Interviewer: The surface our minibinder covers on Nocardia tryptophan 2,3-dioxygenase is a stretch of helices and loops, with hydrophobic patches bordered by arginines.

The target is: MGTDHDGMTYAEYLHLDRVLDAQYPRAEPEEHDELMFIIHHQVTELWFKLLLHEVAATRTAFRADAADWAALSRAARVLTHMNDQWRVLDTLTPEAFHRFRHALGSASGLFSVQYRALEYLLGKRHPGWNAVAATDADQPSVFDEFLRFLHRRGHPVPDRYLHRDWRDRRDTGPQLDRVLERICARGGDERLLCEELAAIDGLLREWRLRHLQLVERLLGGSPGTGGTAGVGYLKMTVDDLHFPELARFTCDPNA

The 63-residue starting binder is: MKYSKKLIALFMRLEYGDFIEDYFKDDGIKIKNLDDDELVDVSEKYFDDNGIDIEEIIDLFMV

Predicted starting complex, target first:
């Protein structure tokens, strides 16, 4: 009884009784593979929670005229791991999936609150939709704070990016290209920050691409969408980046 | 319709909003000014112009 506070067990610290009791397969009769599907998505949601934590720290650092390299590095490593975890779902056959697909109803990872919060935190805005965290939707994103950080460091960021309604979609045209060209030519920390942000965006794109590949494998024989035409429309959403300005720009080191 | 208009509109705002506005840019369409019924109508036209049923696209995201 008299265990001190430091006598906390592993199970108590992690609340394992709640975590391990949160899987409720719905298929009738029971389908063996449904548990793996549930766990994959629950693990993904835990990684989204950590990503939000690290990306929010990155935004805070830029706002304070600093760079949080540890947070950026951890976010990239989490995303790399999330890409690898698709390999577990690769063991799910189309036949097995179709035996429990009806139990999913209209549940879709596209309606993940944390995924959409991550989009907004990075820099996306969706017309006419208010995120669950609507107060955060009126705040500068990571990319907005990065541009303001660059401006405070003497880069000639156009005023339209420094003073705007943060609820509105950012103009992603070529207006930043000259600034980015100068950063690439100069090198240093601002170049490395561009590269890290672009790498995070690329890892998220890869994650969406692997999801599309799963959809194609599990549903590719289904009647409907005109087959490859429907897949083409899915693919265009994969390529919708958070930082298209950074993706258009390749830092050429010039010999 | 297999999905409610509310669900279809939400999906279109989240995944296709920019593409739909660009497709209808000469018509002055701004998705933020559309209610759910109007957005569904505009979105159906966007996909119908390409021979694609909007609900079949949504089905592909339900994985």

How should we read the comparisons?

Designer: The structures and binding effects are all computed, and only experiments could confirm them. Each round compares a binder mutation with the template, meaning the best design so far. Residues I mention with numbers above 63 are the target's, and the rest are the binder's.

Interviewer: Consider V63S. Does it raise, lower or preserve predicted binding?

Designer: Preserves it, so the template stays. The terminal valine touches target V215 and L219. Serine keeps only V215, while neighbouring M62 picks up S108.

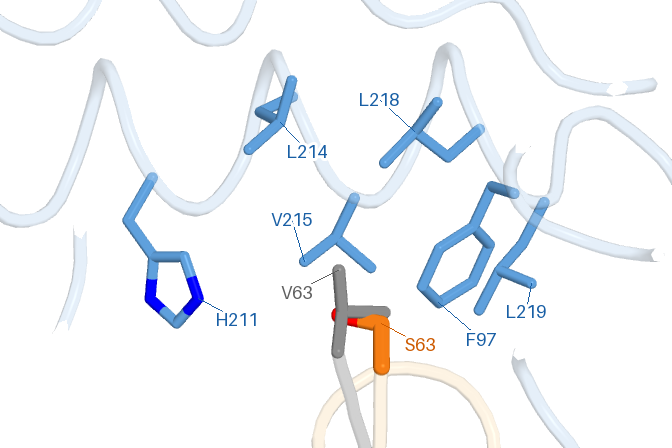
V63S near target V215 and L219, with the old side chain gray, the new one orange and target residues blue. These views use one predicted model apiece and draw its polar contacts as dashes; some don't hold up in repeat predictions, and the text doesn't count them.

Interviewer: Would F61I make a stronger or a weaker candidate?

Designer: Neither; it is predicted to be equivalent, and F61 stays. In helix 3, either residue lies against target L110 and L234 and hydrogen-bonds to S108 through its own backbone.

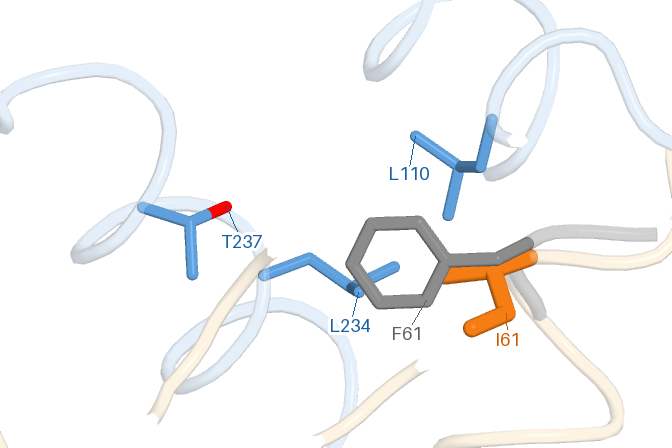
F61I beside target L110, L234 and T237.

Interviewer: How would you categorise F47E?

Designer: As affinity-reducing in the model, so it is dropped. The helix 2 phenylalanine rests against target Y233, whereas glutamate finds no lasting partner. Losing that aromatic contact probably outweighs gains elsewhere, including a salt bridge from D59 to R101.

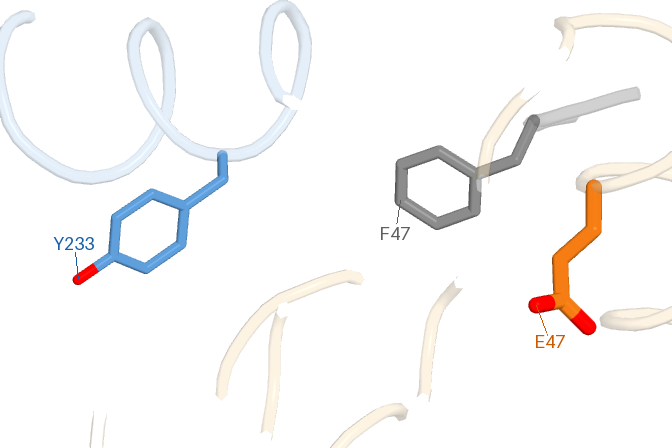
F47E beside target Y233.

Interviewer: Is E15D expected to increase affinity?

Designer: No change is expected, and E15 stays. This helix 1 glutamate touches target L110 and forms salt bridges with R116 and R208. The shorter aspartate keeps only R116 and sits near the like-charged E119, apparently at little cost.

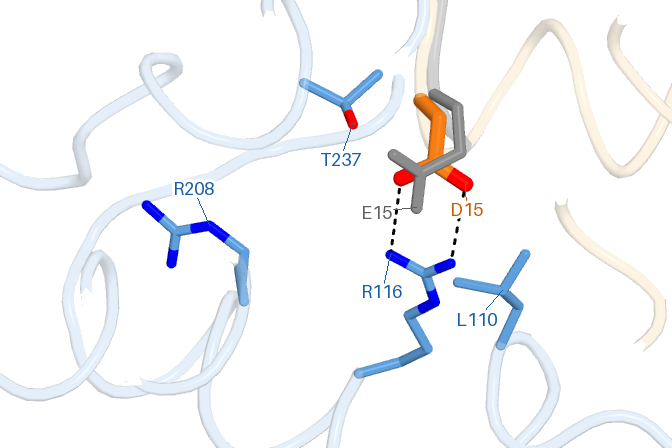
E15D with target L110, R116 and R208.

Interviewer: Where does R13V stand relative to the template?

Designer: Level in predicted binding, so it isn't adopted. The helix 1 contact shifts from target G128 to W129, and D22 replaces E21 in a salt bridge with R169, which looks like an even trade.

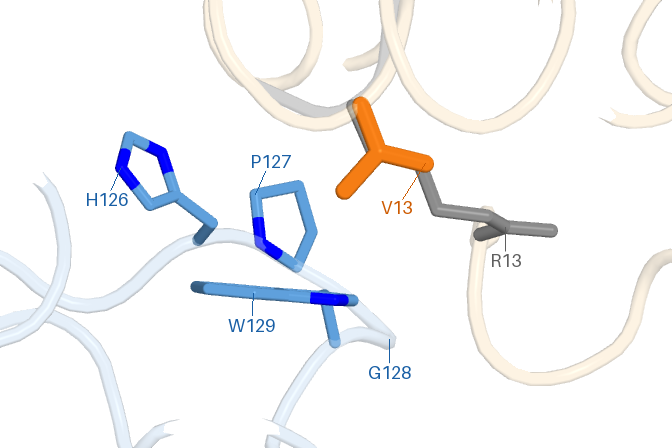
R13V beside target G128 and W129.

Interviewer: Consider F47W. What happens to predicted binding?

Designer: It falls, and F47 stays. Tryptophan loses the contact with target Y233, Y16 loses its hydrogen bond there, and L7 and L14 leave F111. Being aromatic seems insufficient at this position; phenylalanine's size may matter too.

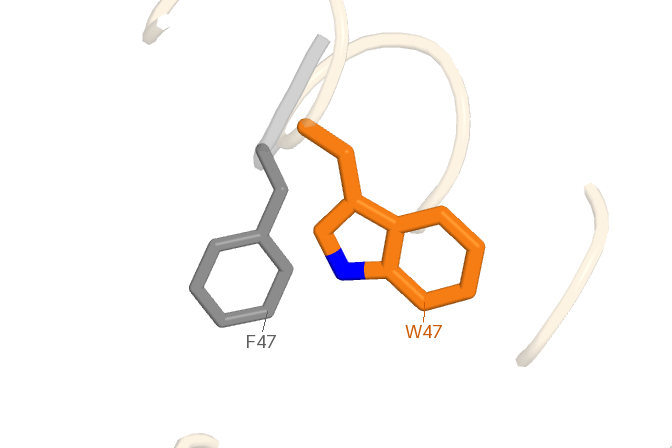
F47W, with the old binder laid onto the new pose and no target residue close enough to draw.

Interviewer: Would E56L be a stronger or a weaker candidate?

Designer: It seems equivalent in the model, leaving the template unchanged. The helix 3 glutamate meets target G224 and T225, while leucine meets only G224, so the charge appears dispensable.

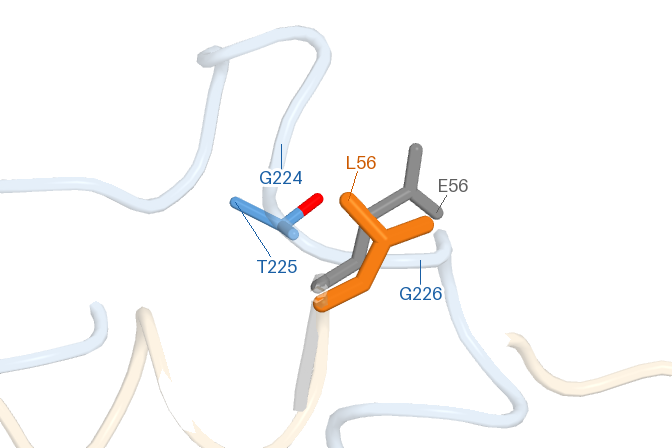
E56L beside target G224 and T225.

Interviewer: Categorise D18W: affinity-enhancing, reducing or neutral?

Designer: Enhancing, by a large predicted margin, and it becomes the template. The helix 1 aspartate has a salt bridge with target R169 but lies near the negative D240. Tryptophan spreads against R125, P127 and R169 and hydrogen-bonds to the R125 backbone. That broad fit, plus relief from repulsion, probably outweighs the salt bridges that D18 and E21 give up.

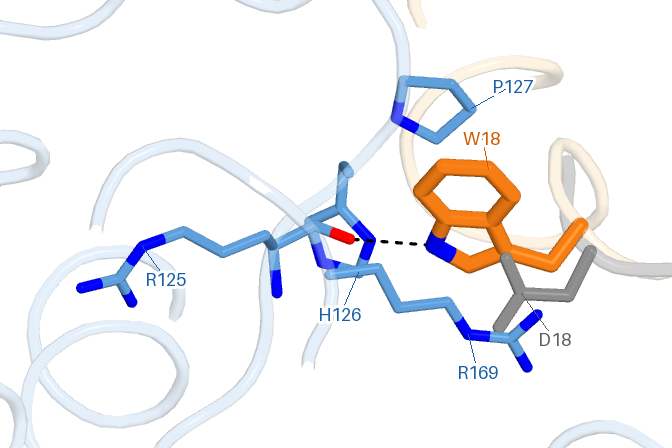
D18W among target R125, P127 and R169.

Interviewer: Is R13L expected to increase affinity?

Designer: No, a decrease is expected, so R13 stays. In this template, arginine touches target G128 and W129 and hydrogen-bonds to the P127 backbone. Leucine meets H126 and P127 without that bond. The earlier template lacks the bond, which may explain why valine is tolerated there.

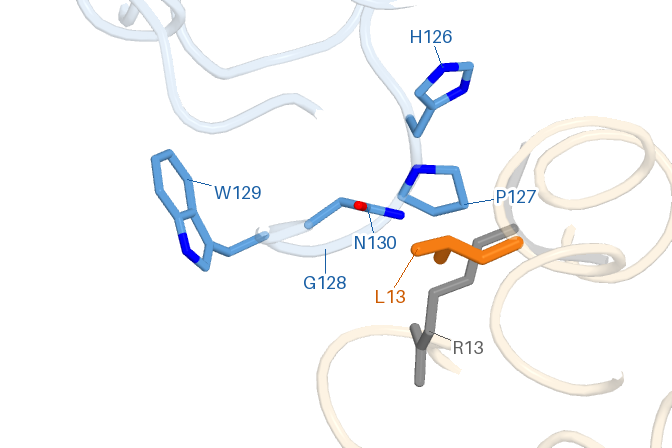
R13L beside target H126, P127, G128 and W129.

Interviewer: Where does N50M stand against the template?

Designer: Level, by prediction, and it isn't kept. Methionine in helix 2 still touches target Y233, and asparagine's hydrogen bond to that residue seems expendable.

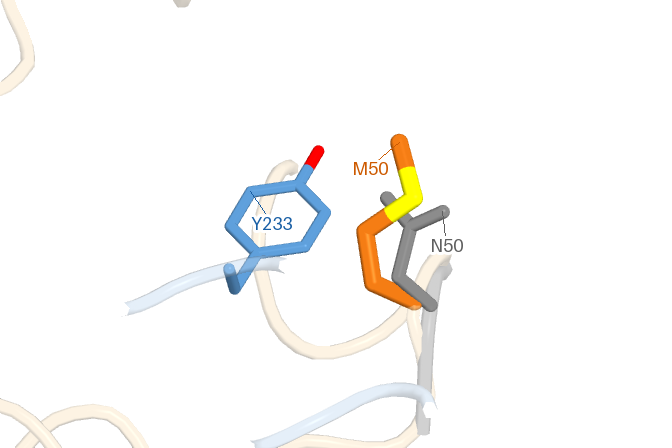
N50M beside target Y233.

Interviewer: Consider D22Q. Does it raise, lower or preserve predicted binding?

Designer: Lowers it, so it is discarded. The helix 1 aspartate only grazes target R169, and glutamine has no stable contact. The cost may be indirect: R13 and W18 lose their hydrogen bonds to the target backbone, and W18 leaves P127.

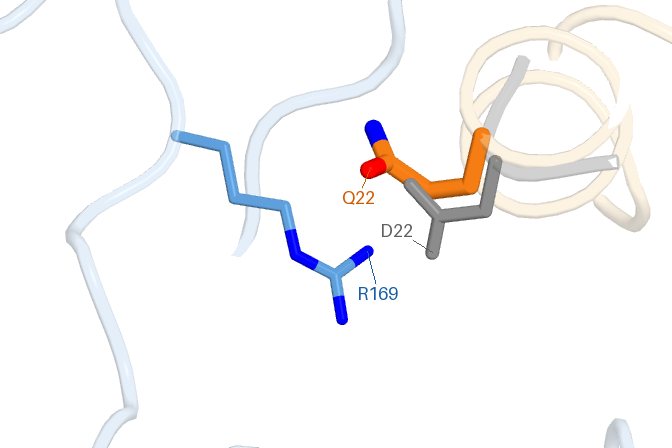
D22Q near target R169.

Interviewer: Would L14W be stronger or weaker?

Designer: Weaker, the model suggests, and L14 stays. In helix 1, both residues nestle among target F111, R116, H126 and W129 and bond to H126 through their backbone. These contacts don't explain the drop.

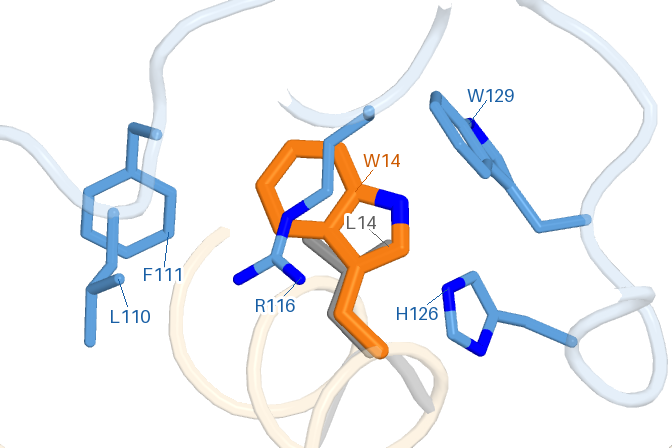
L14W among target F111, R116, H126 and W129.

Interviewer: Which category does Y16M fall into?

Designer: Affinity-reducing, as computed, so Y16 remains. This helix 1 tyrosine lies along target Y233, M236 and T237 and hydrogen-bonds to the Y233 backbone. Methionine merely touches Y233, and N50 loses its hold there. The ring and hydroxyl plausibly organise this patch.

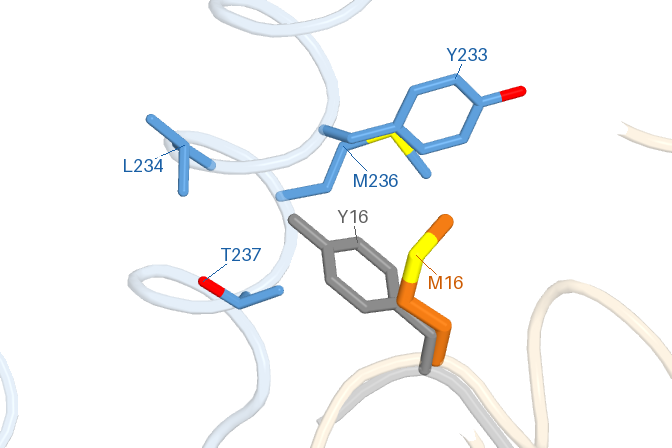
Y16M beside target Y233, M236 and T237.

Interviewer: Is D22E expected to increase affinity?

Designer: No change is expected, and D22 stays. Glutamate gives up the faint contact with target R169, but the neighbouring hydrogen bonds survive. The contrast with glutamine suggests that negative charge is useful here.

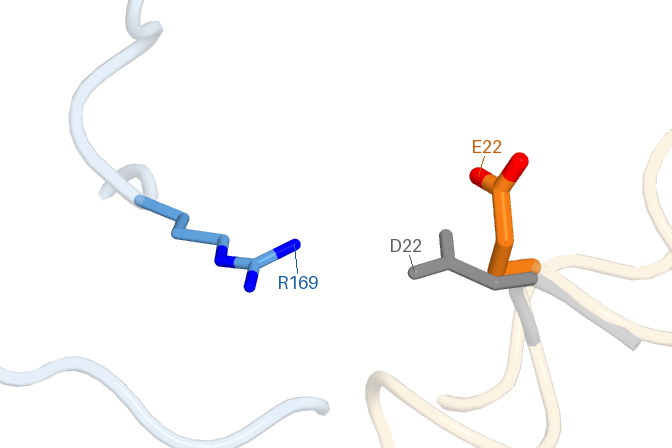
D22E near target R169.

Interviewer: Where does L60Y stand relative to the template?

Designer: Ahead in predicted binding, so it joins D18W in the template. The helix 3 leucine touches target V215, L219 and L234. Tyrosine keeps those, reaches E216, G221, S222 and P223, and hydrogen-bonds to the backbone of G221 and S222. It probably gains by covering the hydrophobic patch while its hydroxyl anchors the adjoining loop.

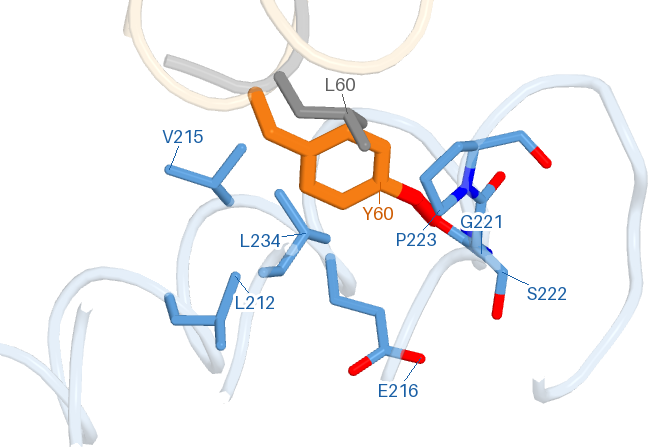
L60Y among target V215, G221, S222, P223 and L234.

Interviewer: Consider I31L. What happens to predicted binding?

Designer: It is preserved, and I31 stays. Either isomer in this binder loop offers target P127 a similar hydrophobic surface.

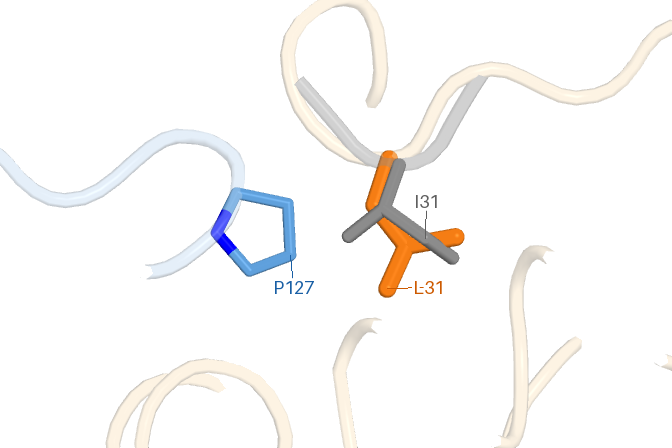
I31L beside target P127.

Interviewer: Would L10I be a stronger or a weaker candidate?

Designer: Neither, by prediction, so L10 remains. Both residues reach target F111 from helix 1. E15 loses its salt bridge with R208 without evident cost, echoing E15D.

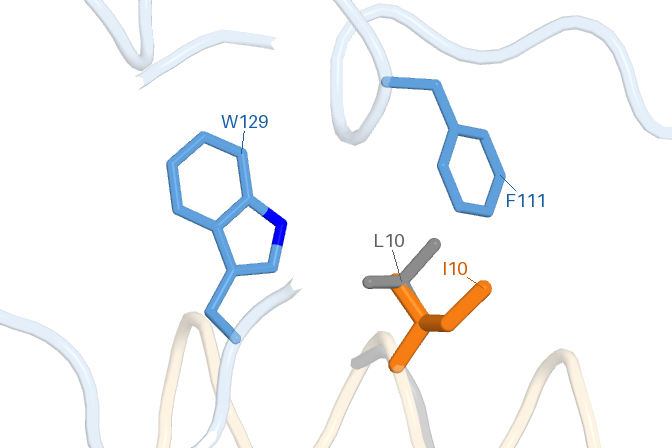
L10I beside target F111 and W129.

Interviewer: Which design comes out best overall?

Designer: The one carrying D18W and L60Y, which has a confidently modelled interface and is predicted to bind far better than the start.

Its sequence is: MKYSKKLIALFMRLEYGWFIEDYFKDDGIKIKNLDDDELVDVSEKYFDDNGIDIEEIIDYFMV

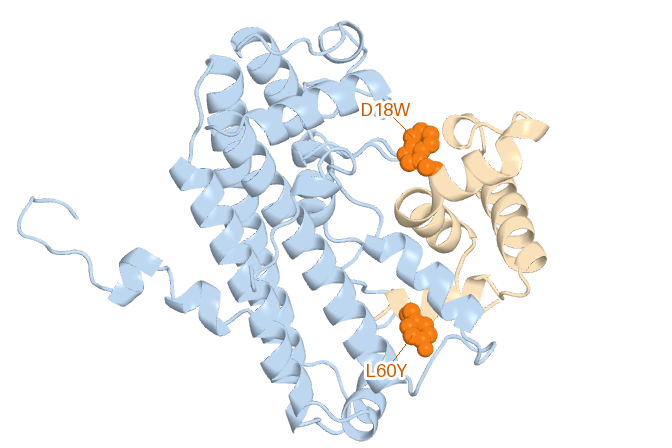
The final complex, with the target pale blue, the binder pale orange, and the D18W and L60Y side chains as orange spheres.

Interviewer: So what does this target want from a binder?

Designer: The predictions favor aromatic side chains that both cover surface and hydrogen-bond to the target's backbone: W18 at R125, Y60 at G221 and S222, and Y16 at Y233. They also favor phenylalanine at binder position 47 against Y233, and leucine at 14 beside F111 and W129. With W18 present, they prefer arginine at 13 and an acidic residue at 22.

Positions 10, 15, 31, 50, 56, 61 and 63 tolerate the mutations tried, without gain. The changes to avoid are tryptophan at 14 or 47, glutamate at 47, methionine at 16, leucine at 13 and glutamine at 22. Extra bulk appears to pay where it reaches new target surface and finds a backbone partner.